Designing a minibinder against ribosomal RNA small subunit methyltransferase G

The surface our binder covers on ribosomal RNA small subunit methyltransferase G runs across helices, strands and loops, mixing aromatic and aliphatic side chains with charged ones.

Target sequence: MHLNGRRVSRETQERLEHFVALFQKWARSINLTAPSTLDDAWNRHIADSAQIFQLQPAPFIWVDLGSGGGFPGVVTAILLAELGDGWVHLIESNHKKAAFLRTALRETGGRGSIHAIRIEDAPSIVENCDFVSARALADLGRLLAYVEPWALRNADLRAYFHKGRDYRAEIEKAHGGWGFDLLEHKSAVEQDSVVLEIFNLQRVA

Starting binder, 82 residues: MLVVDIYAYLEGGEGKVDPRAVRLPTPDGRPLTLDDVRAHLQAVLDEVANDDDEDLSDDDREAVLAVTREAFAPVIAYLEAQ

In silico complex, binder last:
Amino acid sequence: MHLNGRRVSRETQERLEHFVALFQKWARSINLTAPSTLDDAWNRHIADSAQIFQLQPAPFIWVDLGSGGGFPGVVTAILLAELGDGWVHLIESNHKKAAFLRTALRETGGRGSIHAIRIEDAPSIVENCDFVSARALADLGRLLAYVEPWALRNADLRAYFHKGRDYRAEIEKAHGGWGFDLLEHKSAVEQDSVVLEIFNLQRVA
Amino acid sequence: MLVVDIYAYLEGGEGKVDPRAVRLPTPDGRPLTLDDVRAHLQAVLDEVANDDDEDLSDDDREAVLAVTREAFAPVIAYLEAQ
């Protein structure tokens, strides 16, 4: 199997397919993100999530905020399992969604733990990480506020956010309260979507 | 409020909890007790059981409860052995 032009093992492909099957089974019961109606759409959701890990394809420590249905957090955990090292801390305060995520990690062998806590409490539980990810959780300014405690502890921290069509307006607004460096990565699979890579984060005085 | 994070990483696919590797803060920094963990587990189970979520079937509710108990079981076993 190839994701975004990069090879994954057959075992990893099977684990990703198993994760999708679990997501589809649980999605109606616990109000997960609605699935696409096209068969190729699941490959796109997996590829879109994998794009974040593939920007840093090594055994690092991740925090995934508002993990929900496991995109990207569970995908990252499965890809780390292929490497045999690294870890993902998935932050999801809804106990039903957390139960799904635990089932997904158990059944796929993903390298991660689920923390059924609010995002605001996560830095007191997960003290340090290399990277933070989030998908469609909040506006950019709020995401940067969630990330700040980790950025203060790690000058090299990078945050990766999936954003839709209005991301340029969000960037402009966020600069009213925040200084940061930014790289934009066009989504490999969704038109008008981007992955924002944020680093050197600081609050404007 | 007591913040108890009892979910540990799965190393090598074993699914065990290592309380020494997981930060388990208490409001006053006192050691976490078996009663603390059991009370938190019961609070979570009650919240799930009483949730009026319109999309959750009885079977799915039982699955959530079972997975939740399973997640707490290693920490409870560790504390019982102390």

Every structure and outcome here is computed, and none is measured at the bench. Each trial mutates the parent, our best binder so far. The starting design cannot be placed reliably on the target, so we begin without knowing what its residues touch.

Problem 1. After mutating valine 67 to tyrosine in helix 3, does the binder attach better?

Solution. No, it is predicted to attach less well. The ring may be too bulky, but we have no reliable pose to check.

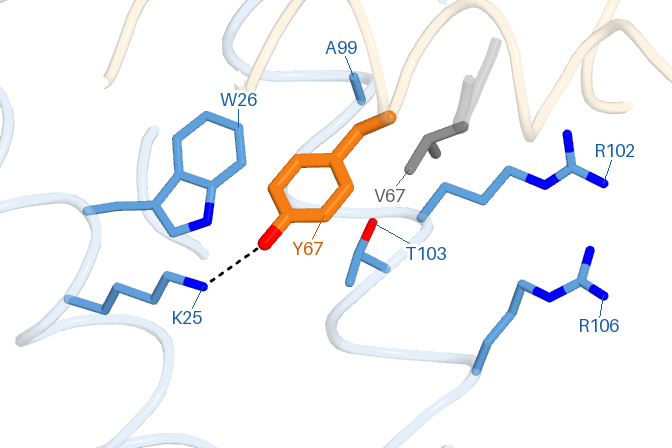
Valine 67 (gray) to tyrosine (orange), with target residues in blue, including Trp26, Ala99 and Arg102. The close-ups each come from a single predicted structure, whose polar contacts are dashed; some don't hold up in repeat predictions, and the text doesn't count them.

Problem 2. If the binder carries aspartate 5 to leucine, in a loop, does binding get stronger?

Solution. No, predicted binding weakens instead. A charge gives way to hydrocarbon, with no dependable contacts to explain the loss.

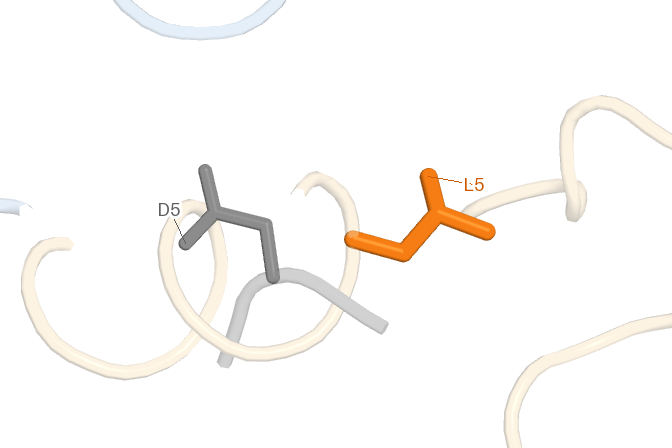
Aspartate 5 to leucine, with the parent overlaid on the new pose.

Problem 3. Does glutamate 47 to aspartate, in helix 2, improve or worsen binding?

Solution. Neither; the prediction looks neutral, perhaps because the shorter side chain keeps its charge. The parent stays.

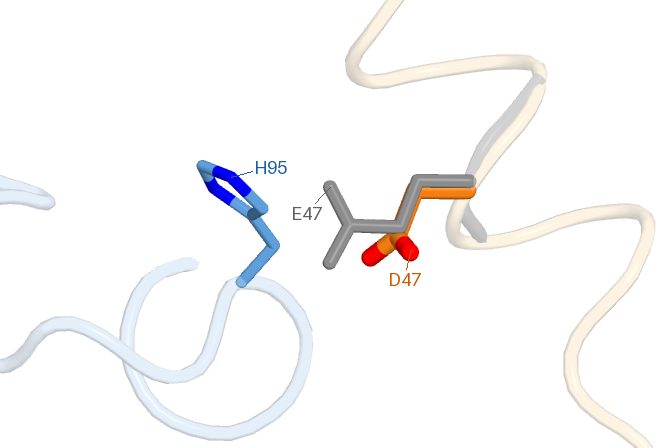
Glutamate 47 to aspartate, with target His95.

Problem 4. Suppose we mutate leucine 10 to valine in helix 1. What happens to binding?

Solution. It is expected to weaken. Valine suits helices less well than leucine, so the cost could lie in the binder's own fold.

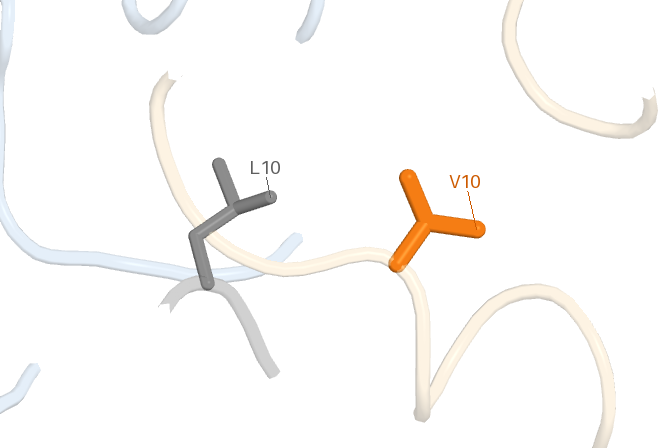
Leucine 10 to valine, with the parent overlaid on the new pose.

Problem 5. How would you characterise the effect of valine 44 to leucine, in helix 2?

Solution. Unfavourable: computed binding suffers. Both residues are hydrophobic, and the uncertain pose leaves the difference unexplained.

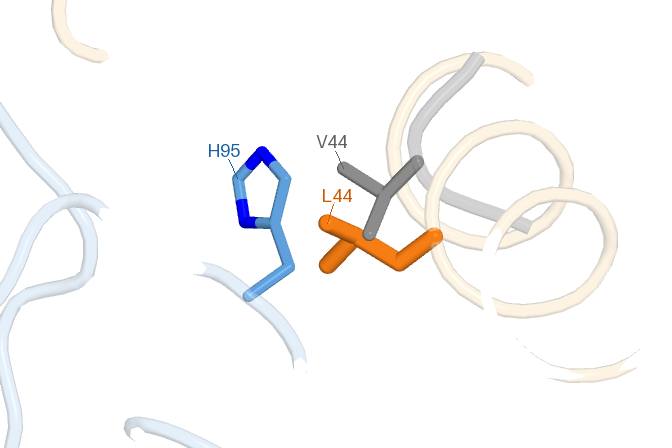
Valine 44 to leucine, with target His95.

Problem 6. Take tyrosine 7 to methionine and tyrosine 9 to methionine in helix 1, aspartate 53 to isoleucine in a loop, and aspartate 60 to glutamine in helix 3. Does this variant bind better?

Solution. No, it is predicted to bind worse. Two rings and two charges go together, so we cannot single out a cause.

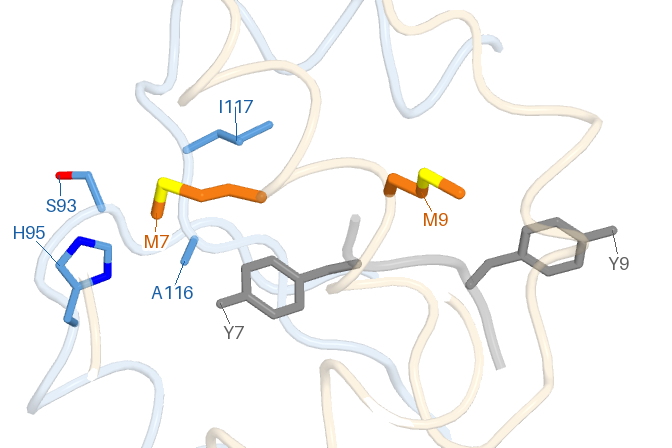
Tyrosines 7 and 9 to methionine, parent overlaid, with target Ser93, His95, Ala116 and Ile117.

Problem 7. Does the binder attach better after valine 64 to glutamine, in helix 3?

Solution. No, modelled attachment is weaker. The position may prefer a nonpolar side chain, though the pose remains uncertain.

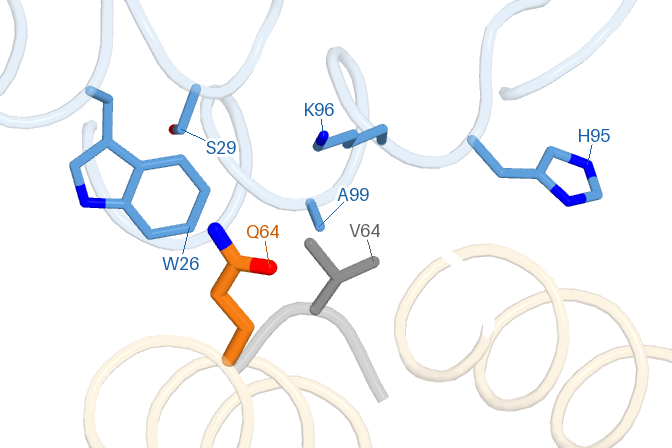
Valine 64 to glutamine, with target Trp26, Lys96 and Ala99.

Problem 8. If the binder carries valine 44 to leucine plus the loop mutation aspartate 51 to phenylalanine, does binding strengthen?

Solution. No, it is predicted to weaken. Leucine 44 is unfavourable alone, so phenylalanine's share is unclear.

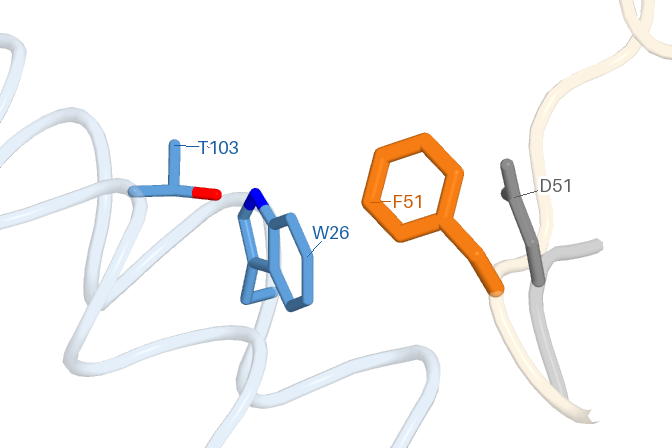
Aspartate 51 to phenylalanine, parent overlaid, with target Trp26 and Thr103.

Problem 9. Do glutamate 11 to lysine in helix 1 and valine 67 to phenylalanine in helix 3 together improve or worsen binding?

Solution. They worsen predicted binding. A ring at 67 again accompanies a loss, but the charge reversal could also be responsible.

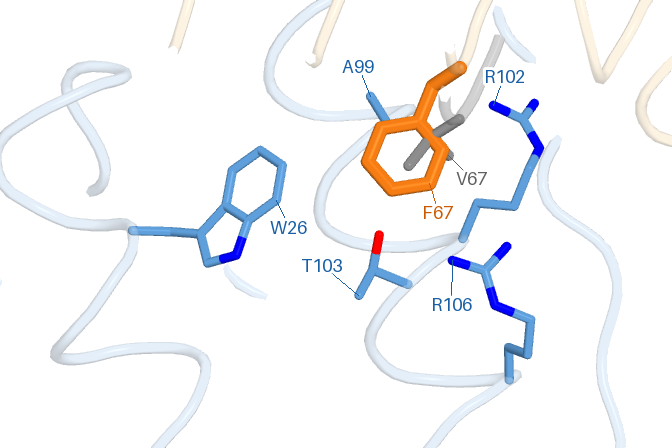
Valine 67 to phenylalanine, with target Trp26, Ala99 and Arg102.

Problem 10. Suppose we introduce aspartate 51 to leucine and leucine 56 to phenylalanine, in the loop before helix 3. What happens?

Solution. Binding is expected to weaken. No trustworthy pose emerges, and the two effects cannot be separated.

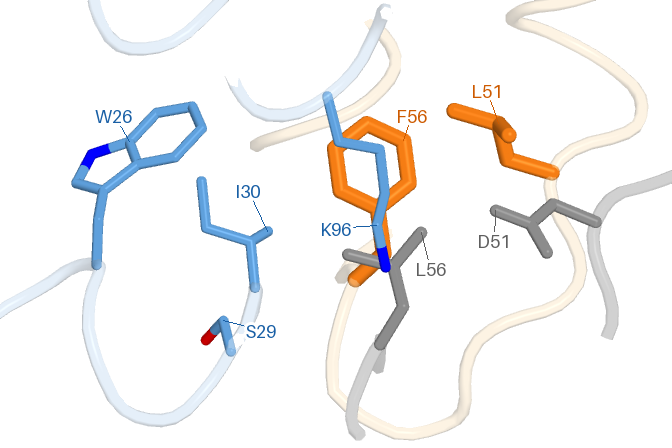
Aspartate 51 to leucine and leucine 56 to phenylalanine, with target Trp26, Ser29, Ile30 and Lys96.

Problem 11. How would you characterise alanine 8 to valine, in helix 1?

Solution. Unfavourable: modelled binding suffers. Branching next to the backbone may strain the helix, although we have no contacts to judge by.

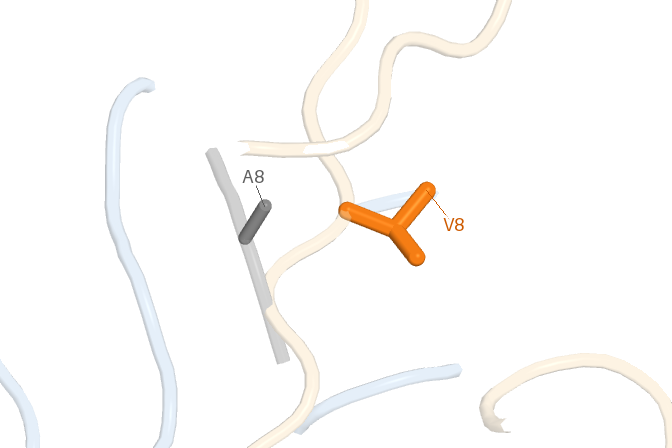
Alanine 8 to valine, with the parent overlaid on the new pose.

Problem 12. Do glycine 12 to glutamate in a loop and aspartate 60 to isoleucine in helix 3 make the binder bind better?

Solution. Yes, predicted binding goes up greatly, and this becomes the parent. We now have a credible pose: binder Ile60 rests against target Trp26 and Ser29, while binder Glu12 only grazes target Trp87. Replacing a charge with hydrocarbon beside tryptophan plausibly helps, but neither mutation is tested alone.

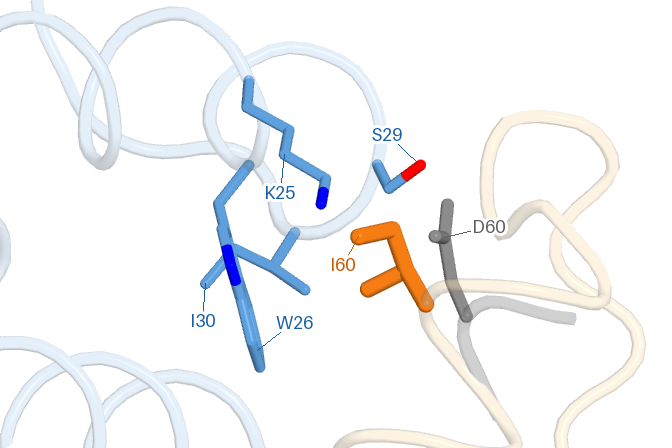
Aspartate 60 to isoleucine, with target Lys25, Trp26, Ser29 and Ile30.

Problem 13. Binder Asp5 forms a salt bridge from its loop to target Arg102. With aspartate 5 to phenylalanine, does binding get stronger?

Solution. No, predicted binding stays about the same, and we keep the parent. The ring finds no lasting partner and the pose moves. Binder Arg23 loses target Glu127, while binder Val4 gains target Asp121 and Ile125, and binder Ala8 also reaches that isoleucine. New packing may offset the lost salt bridges.

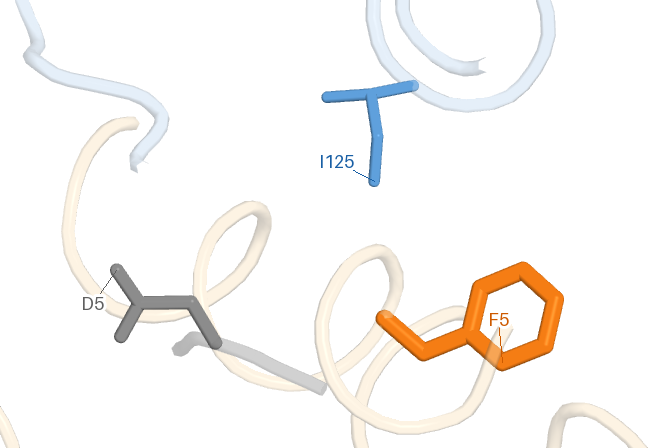
Aspartate 5 to phenylalanine, parent overlaid, with target Ile125.

Problem 14. Binder Leu56, in a loop, lies against target Ser29 and Lys96. Does leucine 56 to phenylalanine improve or worsen binding?

Solution. It improves predicted binding and is carried forward. The ring keeps both partners, perhaps offering a broader face to the lysine's hydrocarbon stem. As the pose adjusts, binder Val4 meets target Ile117, and binder Asp55 gains packing and a salt bridge with target Arg28. The loss in trial 10 may therefore reflect the accompanying mutation or the different parent.

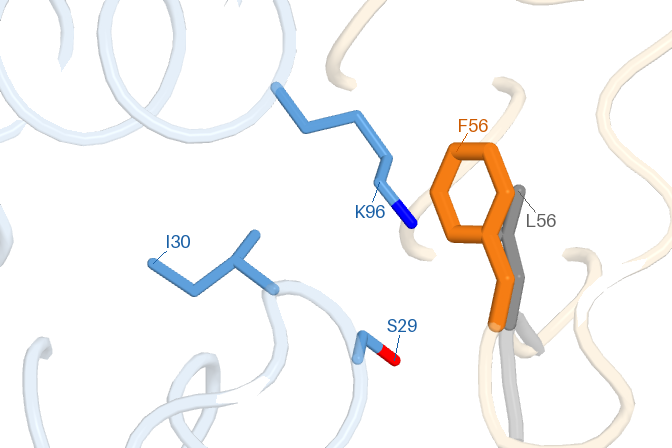
Leucine 56 to phenylalanine, with target Ser29, Ile30 and Lys96.

Problem 15. Suppose we introduce isoleucine 6 to proline, tyrosine 7 to alanine and glutamate 11 to phenylalanine in helix 1, with aspartate 59 to glutamate in helix 3. Binder Tyr7 leans on target Arg102 and Ala116, binder Glu11 brushes target Ser113 and Ile114, and the other two lack stable partners. What happens?

Solution. Binding is expected to improve, and all four mutations enter the parent. Binder Phe11 nestles against target Trp87, His89 and Ser113, and binder Glu59 forms a salt bridge with target Lys25. The proline makes no lasting contact, and the alanine only skims target Ser113, Ile114 and His115. Binder Asp5 gains a hydrogen bond to target His115 and replaces binder Val4 against target Ile117. Aromatic packing and glutamate's longer reach are plausible contributors, but the credit belongs to the set.

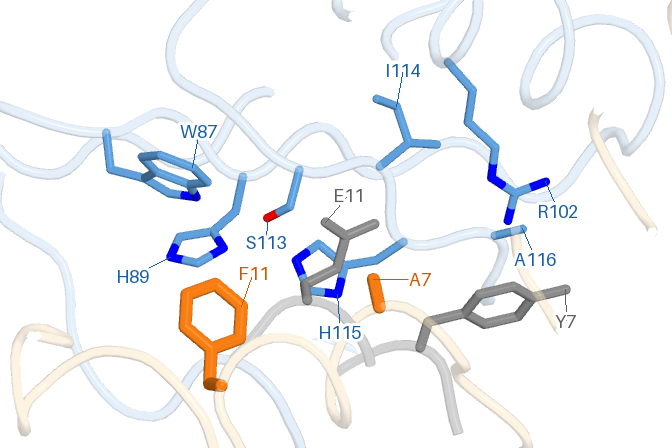
Tyrosine 7 to alanine and glutamate 11 to phenylalanine, with target Trp87, His89, Arg102 and Ser113.

Problem 16. Binder Arg23, in a loop, packs and pairs charges with target Glu127, while its backbone hydrogen-bonds to that of target Ile125. How would you characterise arginine 23 to glutamate?

Solution. Unfavourable: computed binding suffers, so the parent stays. All those contacts disappear, possibly because the two glutamates repel. Contacts also rearrange around binder Val4 and Asp5, evidently without making up the loss.

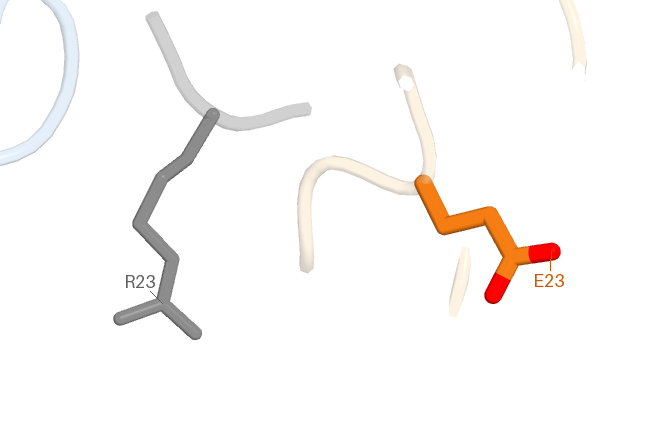
Arginine 23 to glutamate, with the parent overlaid on the new pose.

Problem 17. Binder Arg20, in a loop, makes a backbone hydrogen bond with target Asn128 and a salt bridge with target Asp130. Binder Val44 touches target His95. Do arginine 20 to tyrosine and valine 44 to lysine make it bind better?

Solution. No, it is predicted to bind far worse. The pose shifts and the tyrosine holds no partner, while the lysine still touches target His95. Losing the loop's anchor is a likely cause, though the new charge at 44 may contribute.

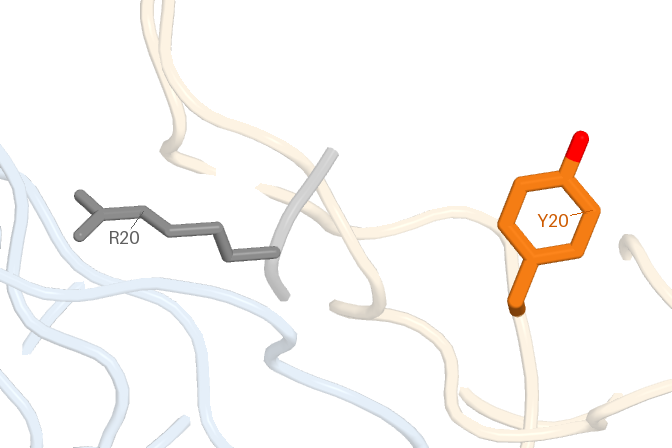
Arginine 20 to tyrosine, with the parent overlaid on the new pose.

Problem 18. Binder Asp53 hydrogen-bonds from its loop to target Asn31, and binder Val64 in helix 3 sits against target Trp26, Lys96 and Ala99. After aspartate 53 to histidine and valine 64 to lysine, does the binder attach better?

Solution. No, it is predicted to attach far less well and can no longer be placed reliably. Lysine probably fits poorly in a nonpolar contact beside target Lys96, but removing the aspartate may matter too.

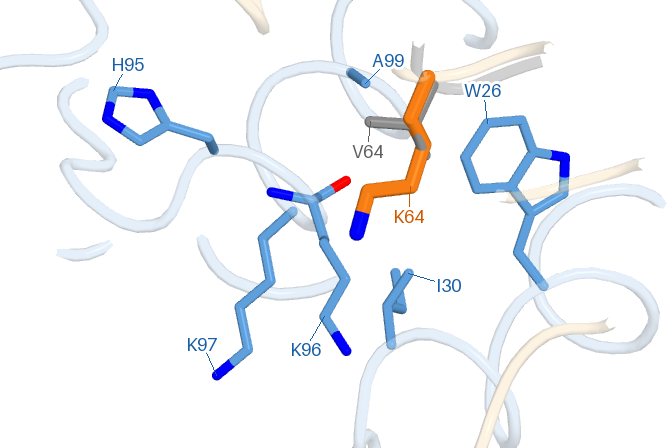
Valine 64 to lysine, overlaid on the parent's pose, with target Trp26, Lys96 and Ala99.

The best design comes from trial 15, with far better predicted binding than the start. It carries the mutations of trials 12, 14 and 15: Pro6, Ala7, Phe11, Glu12, Phe56, Glu59 and Ile60.

Final sequence: MLVVDPAAYLFEGEGKVDPRAVRLPTPDGRPLTLDDVRAHLQAVLDEVANDDDEDFSDEIREAVLAVTREAFAPVIAYLEAQ

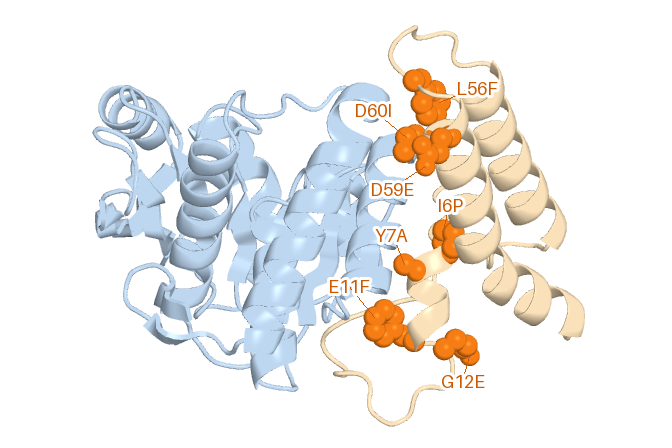
The final complex, with the target pale blue, the binder pale orange and the mutated side chains as orange spheres.

So what does this target want? The predictions favour hydrophobic side chains against its helices: binder Ile60 and Val64 on target Trp26, binder Phe56 on target Ser29 and Lys96, and a compact binder Val67 on target Ala99 and Arg102. On the strands, the favoured design sets aromatic binder Phe11 against target Trp87 and His89.

Around this packing, the predictions favour complementary charges: binder Arg20 and Arg23 facing target Asp130 and Glu127, and acids at binder positions 51, 59 and 70 facing target Lys96, Lys25 and Arg106. They argue against reversing the charge at binder position 23, adding polarity at 64, or enlarging the valines at 44 and 67.